Interviewer: How does a small protein hold on to a helical surface where oily methionines and aromatic rings lie among charged side chains? That is the problem posed by this MarR family transcriptional regulator from Bacillaceae.

The target is: MAKSEGYMDRIQTALHTAFQQLQPLMAESMQRQSITPSQFFVLMYLSKKGSSKVSKLAEHLDVKPSAVTLMMDRLEQHGFVVREHDKKDRRVVNIRLTDEGEEKLRHALQERRDIVRRYLSFLNEEELGALADMSEKIIQAASTTEEQRREQNGYAGEG

The starting 86-residue minibinder is: DKFTKKQIQLLSFFILFFISQTGGKNLPPEDKEAIDKVVETIDKLEEKDDVDFDDIAELYKPLQKISLSPKLLNFLFFQFFFILDQ

A model of the two together, with the target as the first chain:
């Protein structure tokens, strides 16, 4: 009982410390790629959605459309995006990711994966397997707790 | 692209865990309001059957308003893609 509480404290401290160590490495990766967090978001958004209007991006980023236009100018200068006229309304301009933009996004994400994998490489194969199993166990328990929270938070008791 | 319930649950767990690690102290009122908006948005995502990236993108604004650090925002966005690339 008391011993398990000690382990829980150690785990929380270790996770907090690992997070603190990973944050600057991720930030350095972003700076080397010469992209801002907002630009990274735009690249991800366009990769998943295919295209977007400037107004939609401005809404999600909570900035004026003129700021998105400047960002698009820079991304287009680097060859990462292109502007296209909308097929339904030629006055509307849609932004789409280029192949170079997809490659830039893929490379940025691979650097992030490599950083995490370097931290995990301190563990041998048996330890990695155990960590994977324990992580999956925690995720399963969180799913069960979420289901119970929803049942308890059921309005009007109908659920 | 649509996202699975498992992907949304992983995203929710990660965001809530992160908030508990960095925003567990008394927060300024504006940060507290932004965190409440994040939690509300997560609840909507978990209830929705067909979550797309526009739904996920609704997290960007309130997370940006949390005044903890630009490094936090950067880290969260890297993790979004990792979780959603499942």

Designer: It has to bury the oily groups while giving the polar ones partners. All structures and binding outcomes here come from computer prediction, not measurement. Each trial alters the best design so far, the template.

Interviewer: After p.Ala57Arg/p.Phe78Tyr, is the binder predicted to bind more or less avidly?

Designer: Less avidly, it seems. Ala57 sits against the target's Phe41, Tyr45 and His60, and Phe78 against its Met26, Met30, Phe40 and Arg112. The variant has no reliable placement. Arginine may crowd alanine's spot, but either change could be responsible.

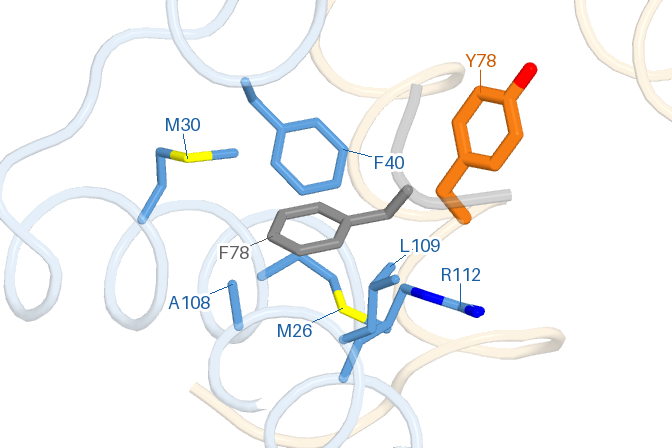
The p.Phe78Tyr change overlaid on the earlier pose, with the old side chain gray, the new orange, and target residues including Met26, Met30 and Phe40 blue. Dashes in these pictures mark polar contacts in a single prediction; some don't hold up in repeat predictions, and the text doesn't count them.

Interviewer: Is p.Tyr60Asn/p.Phe82Glu a predicted gain, loss or neutral?

Designer: A loss. Tyr60, in helix 3, hydrogen-bonds to target Ser38 and covers Phe41 and Leu61, while Phe82 only grazes target Arg113. No convincing complex emerges, perhaps because two large rings give way to smaller polar groups.

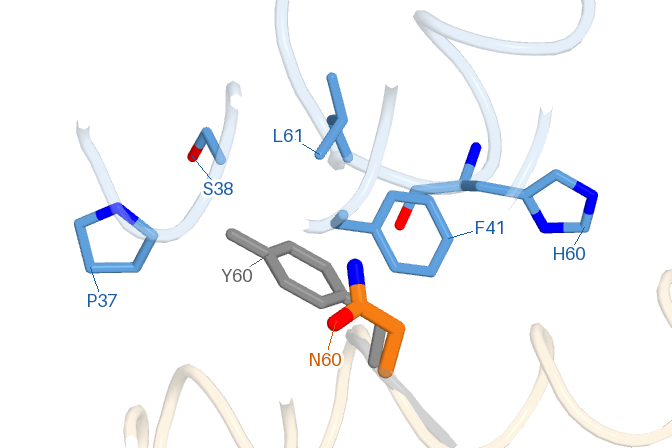
The p.Tyr60Asn change overlaid on the earlier pose, near target Ser38, Phe41 and Leu61.

Interviewer: Would p.Phe53Met/p.Phe78Tyr tighten or loosen the modelled grip?

Designer: Tighten it greatly, making this the template. Flexible Met53 keeps the target's Met44, Tyr45 and Lys48 and adds Phe41 and Lys49. Tyr78 retains the old ring's packing and gains hydrogen bonds to target Ser29 and the Ala108 backbone. A hydroxyl seems to suit this oily pocket's polar edge, though the two changes share the credit.

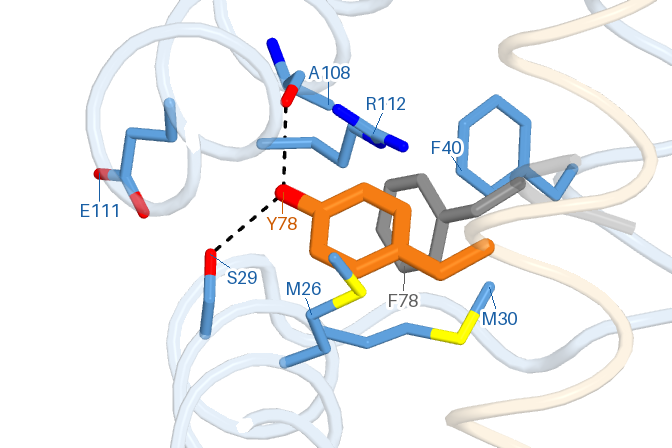
The p.Phe78Tyr change among target Met26, Ser29, Met30, Phe40 and Ala108.

Interviewer: With p.Gln9Tyr/p.Gln79Glu, is predicted binding more or less avid?

Designer: Far less. Gln9 merely brushes target Ile139 and Ser143, and Gln79 hydrogen-bonds to target Arg112. Glutamate might seem a natural partner for arginine, but the variant's position is too uncertain for contacts to explain the result.

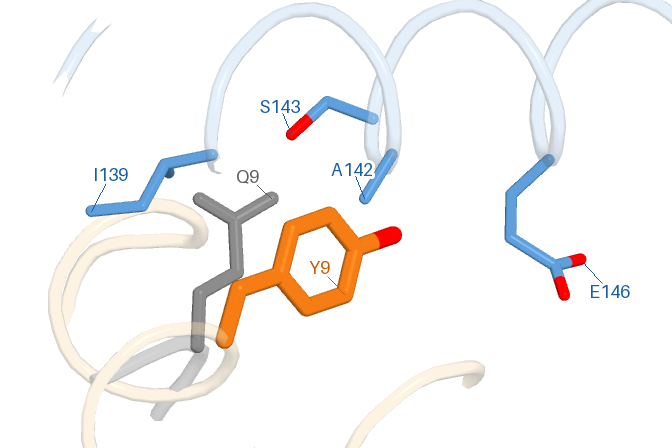
The p.Gln9Tyr change near target Ile139, Ser143 and Glu146.

Interviewer: How would you label the prediction for p.Phe77Gln/p.Asp85Leu?

Designer: A large loss. In helix 4, Phe77 rests on target Pro37 and Asp85 on target Leu109. Rings pack well against proline, so removing one may be costly, but there is no dependable pose to check.

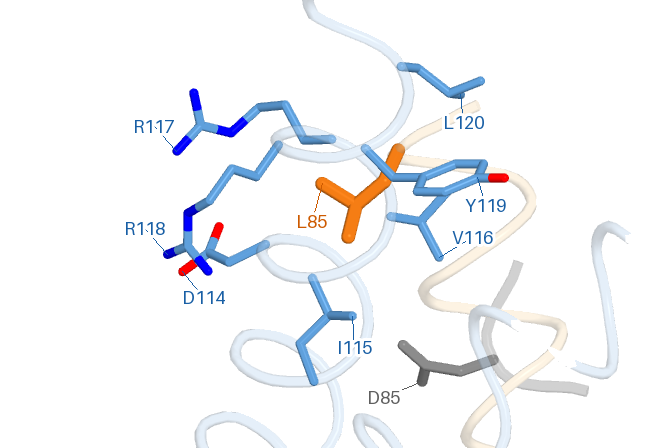
The p.Asp85Leu change overlaid on the earlier pose, with target Asp114 through Leu120.

Interviewer: Should p.Asp1Arg/p.Asp52Ser tighten or loosen the grip?

Designer: Loosen it sharply, the prediction says. Asp1 lies at the fringe of target Lys48, and Asp52 forms a salt bridge with target Lys49. The variant finds no clear seat. Losing two acids and adding a positive charge beside lysines is a plausible cause.

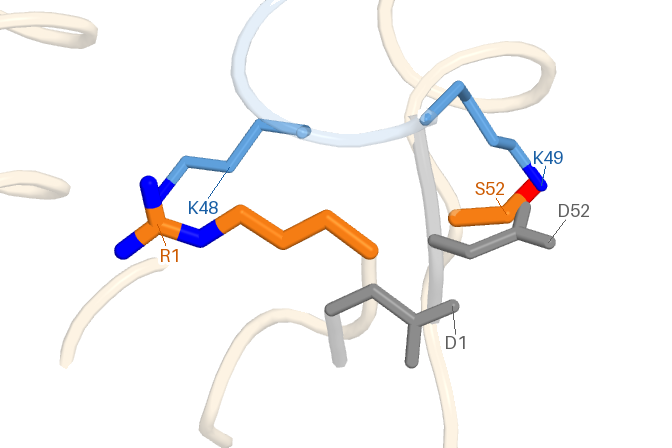
The p.Asp1Arg/p.Asp52Ser changes overlaid on the earlier pose, near target Lys48 and Lys49.

Interviewer: Does p.Tyr78Ala/p.Phe82Asp bind more or less avidly in the model?

Designer: Much less avidly. Ala78 touches only target Arg112, giving up the rest of tyrosine's packing and both hydrogen bonds. Asp82 trades packing on target Arg112 and Arg113 for a salt bridge to Arg113, which apparently cannot make up for an emptied pocket.

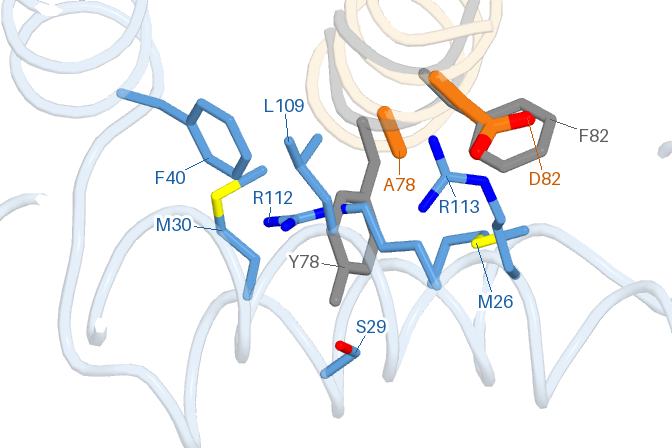
The p.Tyr78Ala/p.Phe82Asp changes with target Met26, Met30, Phe40, Arg112 and Arg113.

Interviewer: Gain, loss or neutral for p.Phe13Lys/p.Phe82Met?

Designer: A large predicted loss. Phe13, in helix 1, lies on target Ile138 and Ile139, whereas Lys13 scarcely reaches target Ala142. Met82 contacts target Leu109 and Arg112 but leaves Arg113. A charged side chain probably makes a poor cover for isoleucines, though either change may contribute.

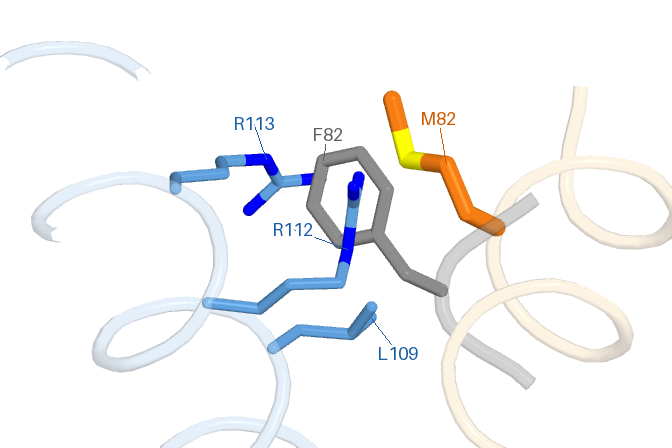
The p.Phe82Met change near target Leu109, Arg112 and Arg113.

Interviewer: Would p.Tyr60Phe/p.Asn74Ser make the grip tighter or looser?

Designer: Looser, as computed. Ser74 keeps asparagine's contacts with target Ala27 and Met30. Phe60 still meets target Phe41, but loses Leu61 and the hydrogen bonds to Ser38's side chain and backbone. That points toward the missing hydroxyl without isolating it.

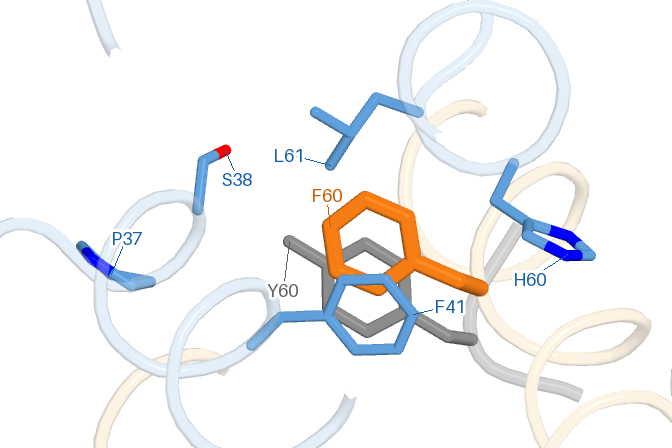
The p.Tyr60Phe change near target Ser38, Phe41 and Leu61.

Interviewer: After p.Lys61His/p.Phe77Tyr, is binding expected to be more or less avid?

Designer: Less avid. Lys61 reaches the backbone of target Glu59 and lies along its His60 and Asp62. Shorter His61 keeps only Asp62, with a hydrogen bond. Tyr77 adds target Phe40 and Phe41 to Pro37, but the binder's Met53 loses Phe41, so packing may simply be redistributed.

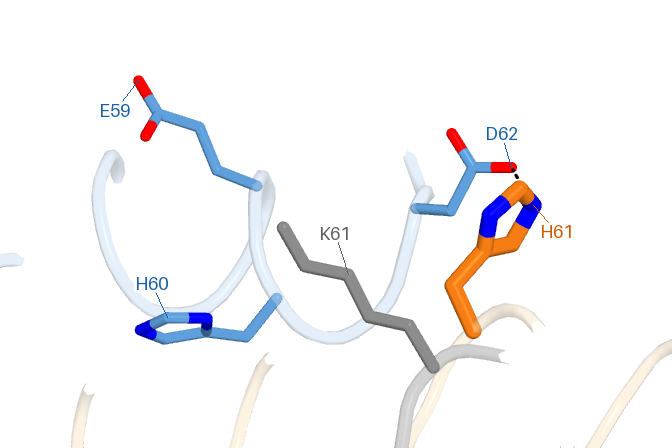
The p.Lys61His change beside target Glu59, His60 and Asp62.

Interviewer: What label does the prediction give p.Gln9Arg/p.Lys71Glu?

Designer: Gain, and this becomes the template. Arg9 skims target Ser143 and Glu146, where glutamine skimmed Ile139 and Ser143. Glu71 rests on target Ala27, as lysine did. A positive charge near Glu146 might help, but the contacts don't really explain the improvement.

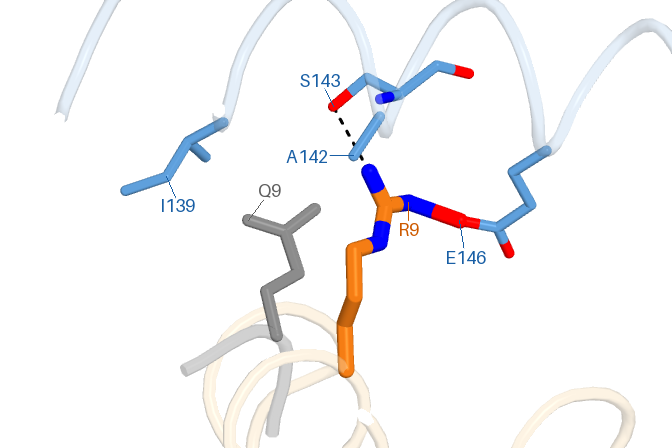
The p.Gln9Arg change near target Ile139, Ser143 and Glu146.

Interviewer: Does p.Gln21Tyr/p.Phe82Tyr tighten or loosen the computed grip?

Designer: It loosens it considerably. Position 21 swaps a hydrogen bond to target His16 for packing on Leu15. Tyr82 lies on target Leu109 instead of Arg112 and Arg113. The binder's Met53 and Tyr60 also shed contacts, so the disturbance seems to spread.

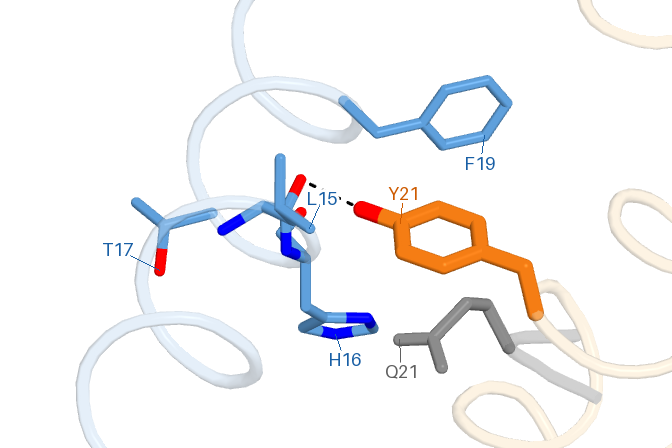
The p.Gln21Tyr change near target Leu15, His16 and Phe19.

Interviewer: More or less avid with p.Tyr60His/p.Phe82Tyr?

Designer: Far less, by prediction, and the binder shifts. Its new histidine retains target Phe41, Leu61 and one hydrogen bond to Ser38, but bonds to the backbone of target His60 instead of Ser38's. Tyr82 hardly meets the target's arginines. The shorter ring at 60 may favor a different seating.

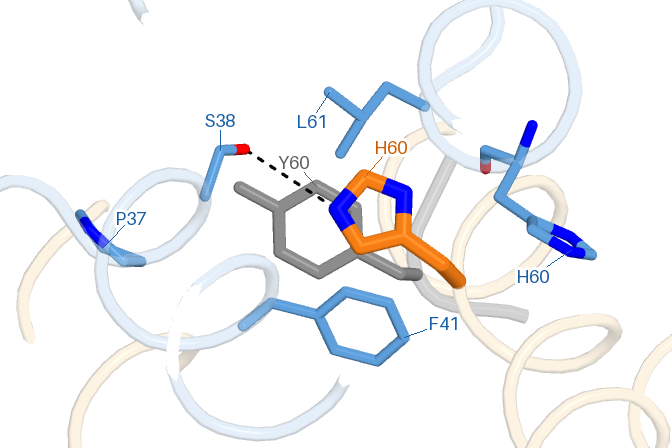
The p.Tyr60His change near target Ser38, Phe41, His60 and Leu61.

Interviewer: And p.Leu16Arg/p.Phe82Tyr: gain, loss or neutral?

Designer: A predicted gain, carried forward as the template. Leu16 has no lasting contact, while Arg16 lies against target Glu146 and forms a salt bridge, despite target Arg150 nearby. Tyr82 preserves phenylalanine's packing on target Arg112 and Arg113. Since Tyr82 also appears in two losses, Arg16 is the likelier contributor.

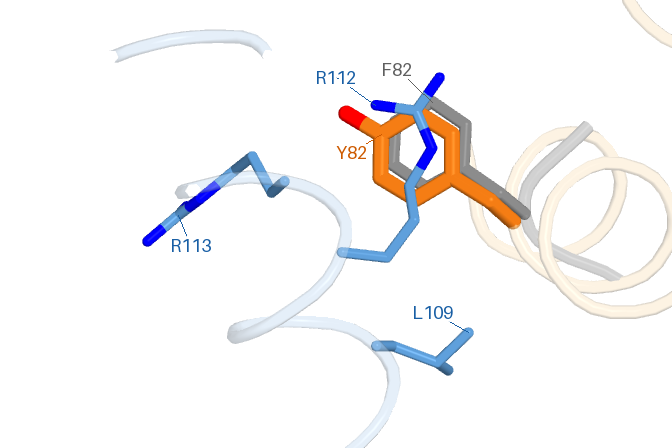
The p.Phe82Tyr change with target Leu109, Arg112 and Arg113.

Interviewer: Would p.Phe18Tyr/p.Asn74Val tighten or loosen the hold?

Designer: Loosen it, in the model. Neither ring at 18 engages the target consistently. Val74 adds target Met26 and Pro37 to Ala27 and Met30, yet the binder's Arg16 loses its salt bridge. The extra oily contact may come at the expense of fit elsewhere.

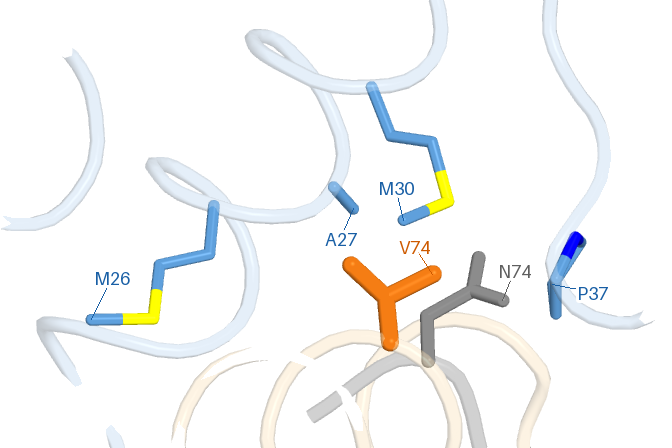
The p.Asn74Val change among target Met26, Ala27, Met30 and Pro37.

Interviewer: After p.Phe13Trp/p.Leu84Val, does it bind more or less avidly?

Designer: Much less avidly, the model suggests. Trp13 keeps target Ile139 but loses Ala142. Val84 contacts target Met44, where leucine only brushed Lys48. The binder's Tyr60 and Tyr78 each lose a hydrogen bond. Tryptophan may be too bulky, although valine is also less comfortable in a helix.

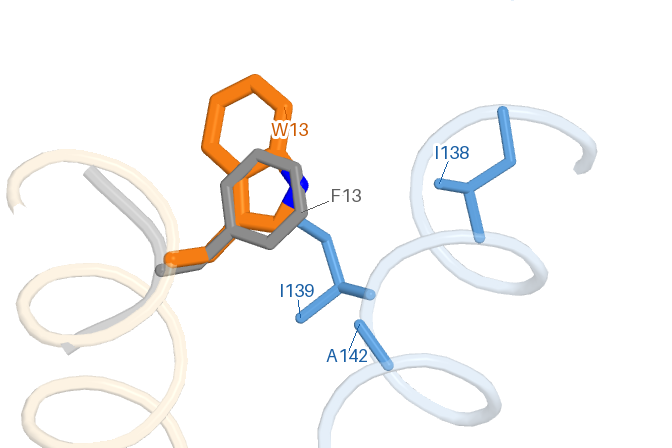
The p.Phe13Trp change near target Ile138, Ile139 and Ala142.

Interviewer: Which design comes out best overall?

Designer: The one carrying p.Gln9Arg/p.Leu16Arg/p.Phe53Met/p.Lys71Glu/p.Phe78Tyr/p.Phe82Tyr. Its interface is confidently modelled, and it is predicted to bind far better than the start.

Its sequence is: DKFTKKQIRLLSFFIRFFISQTGGKNLPPEDKEAIDKVVETIDKLEEKDDVDMDDIAELYKPLQKISLSPELLNFLFYQFFYILDQ

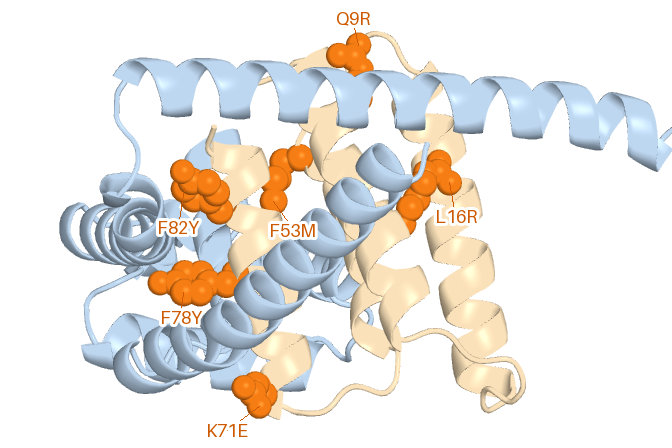
The final complex, target pale blue and binder pale orange, with side chains that differ from the start as orange spheres.

Interviewer: So what does this target want from a binder?

Designer: The predictions favor packing anchored by hydrogen bonds. Binder Tyr78 fills the target's Met26, Met30 and Phe40 pocket and bonds to its rim, while binder Tyr60 covers target Phe41 and bonds to Ser38. Around them, the model prefers flexible methionine at 53, small alanine at 57, phenylalanine at 13 and 77, and an aromatic ring at 82 against the target's arginines.

At the edges it favors complementary charge: binder Asp52 and Asp54 by target Lys49, binder acids at 43, 46 and 47 by target Arg150, and binder Arg16 by target Glu146.

It disfavors shrinking the anchoring tyrosines, putting charge or extra bulk at 13 or 57, and stripping acids from beside the target's lysines. Because every trial pairs two changes, these preferences remain inferences.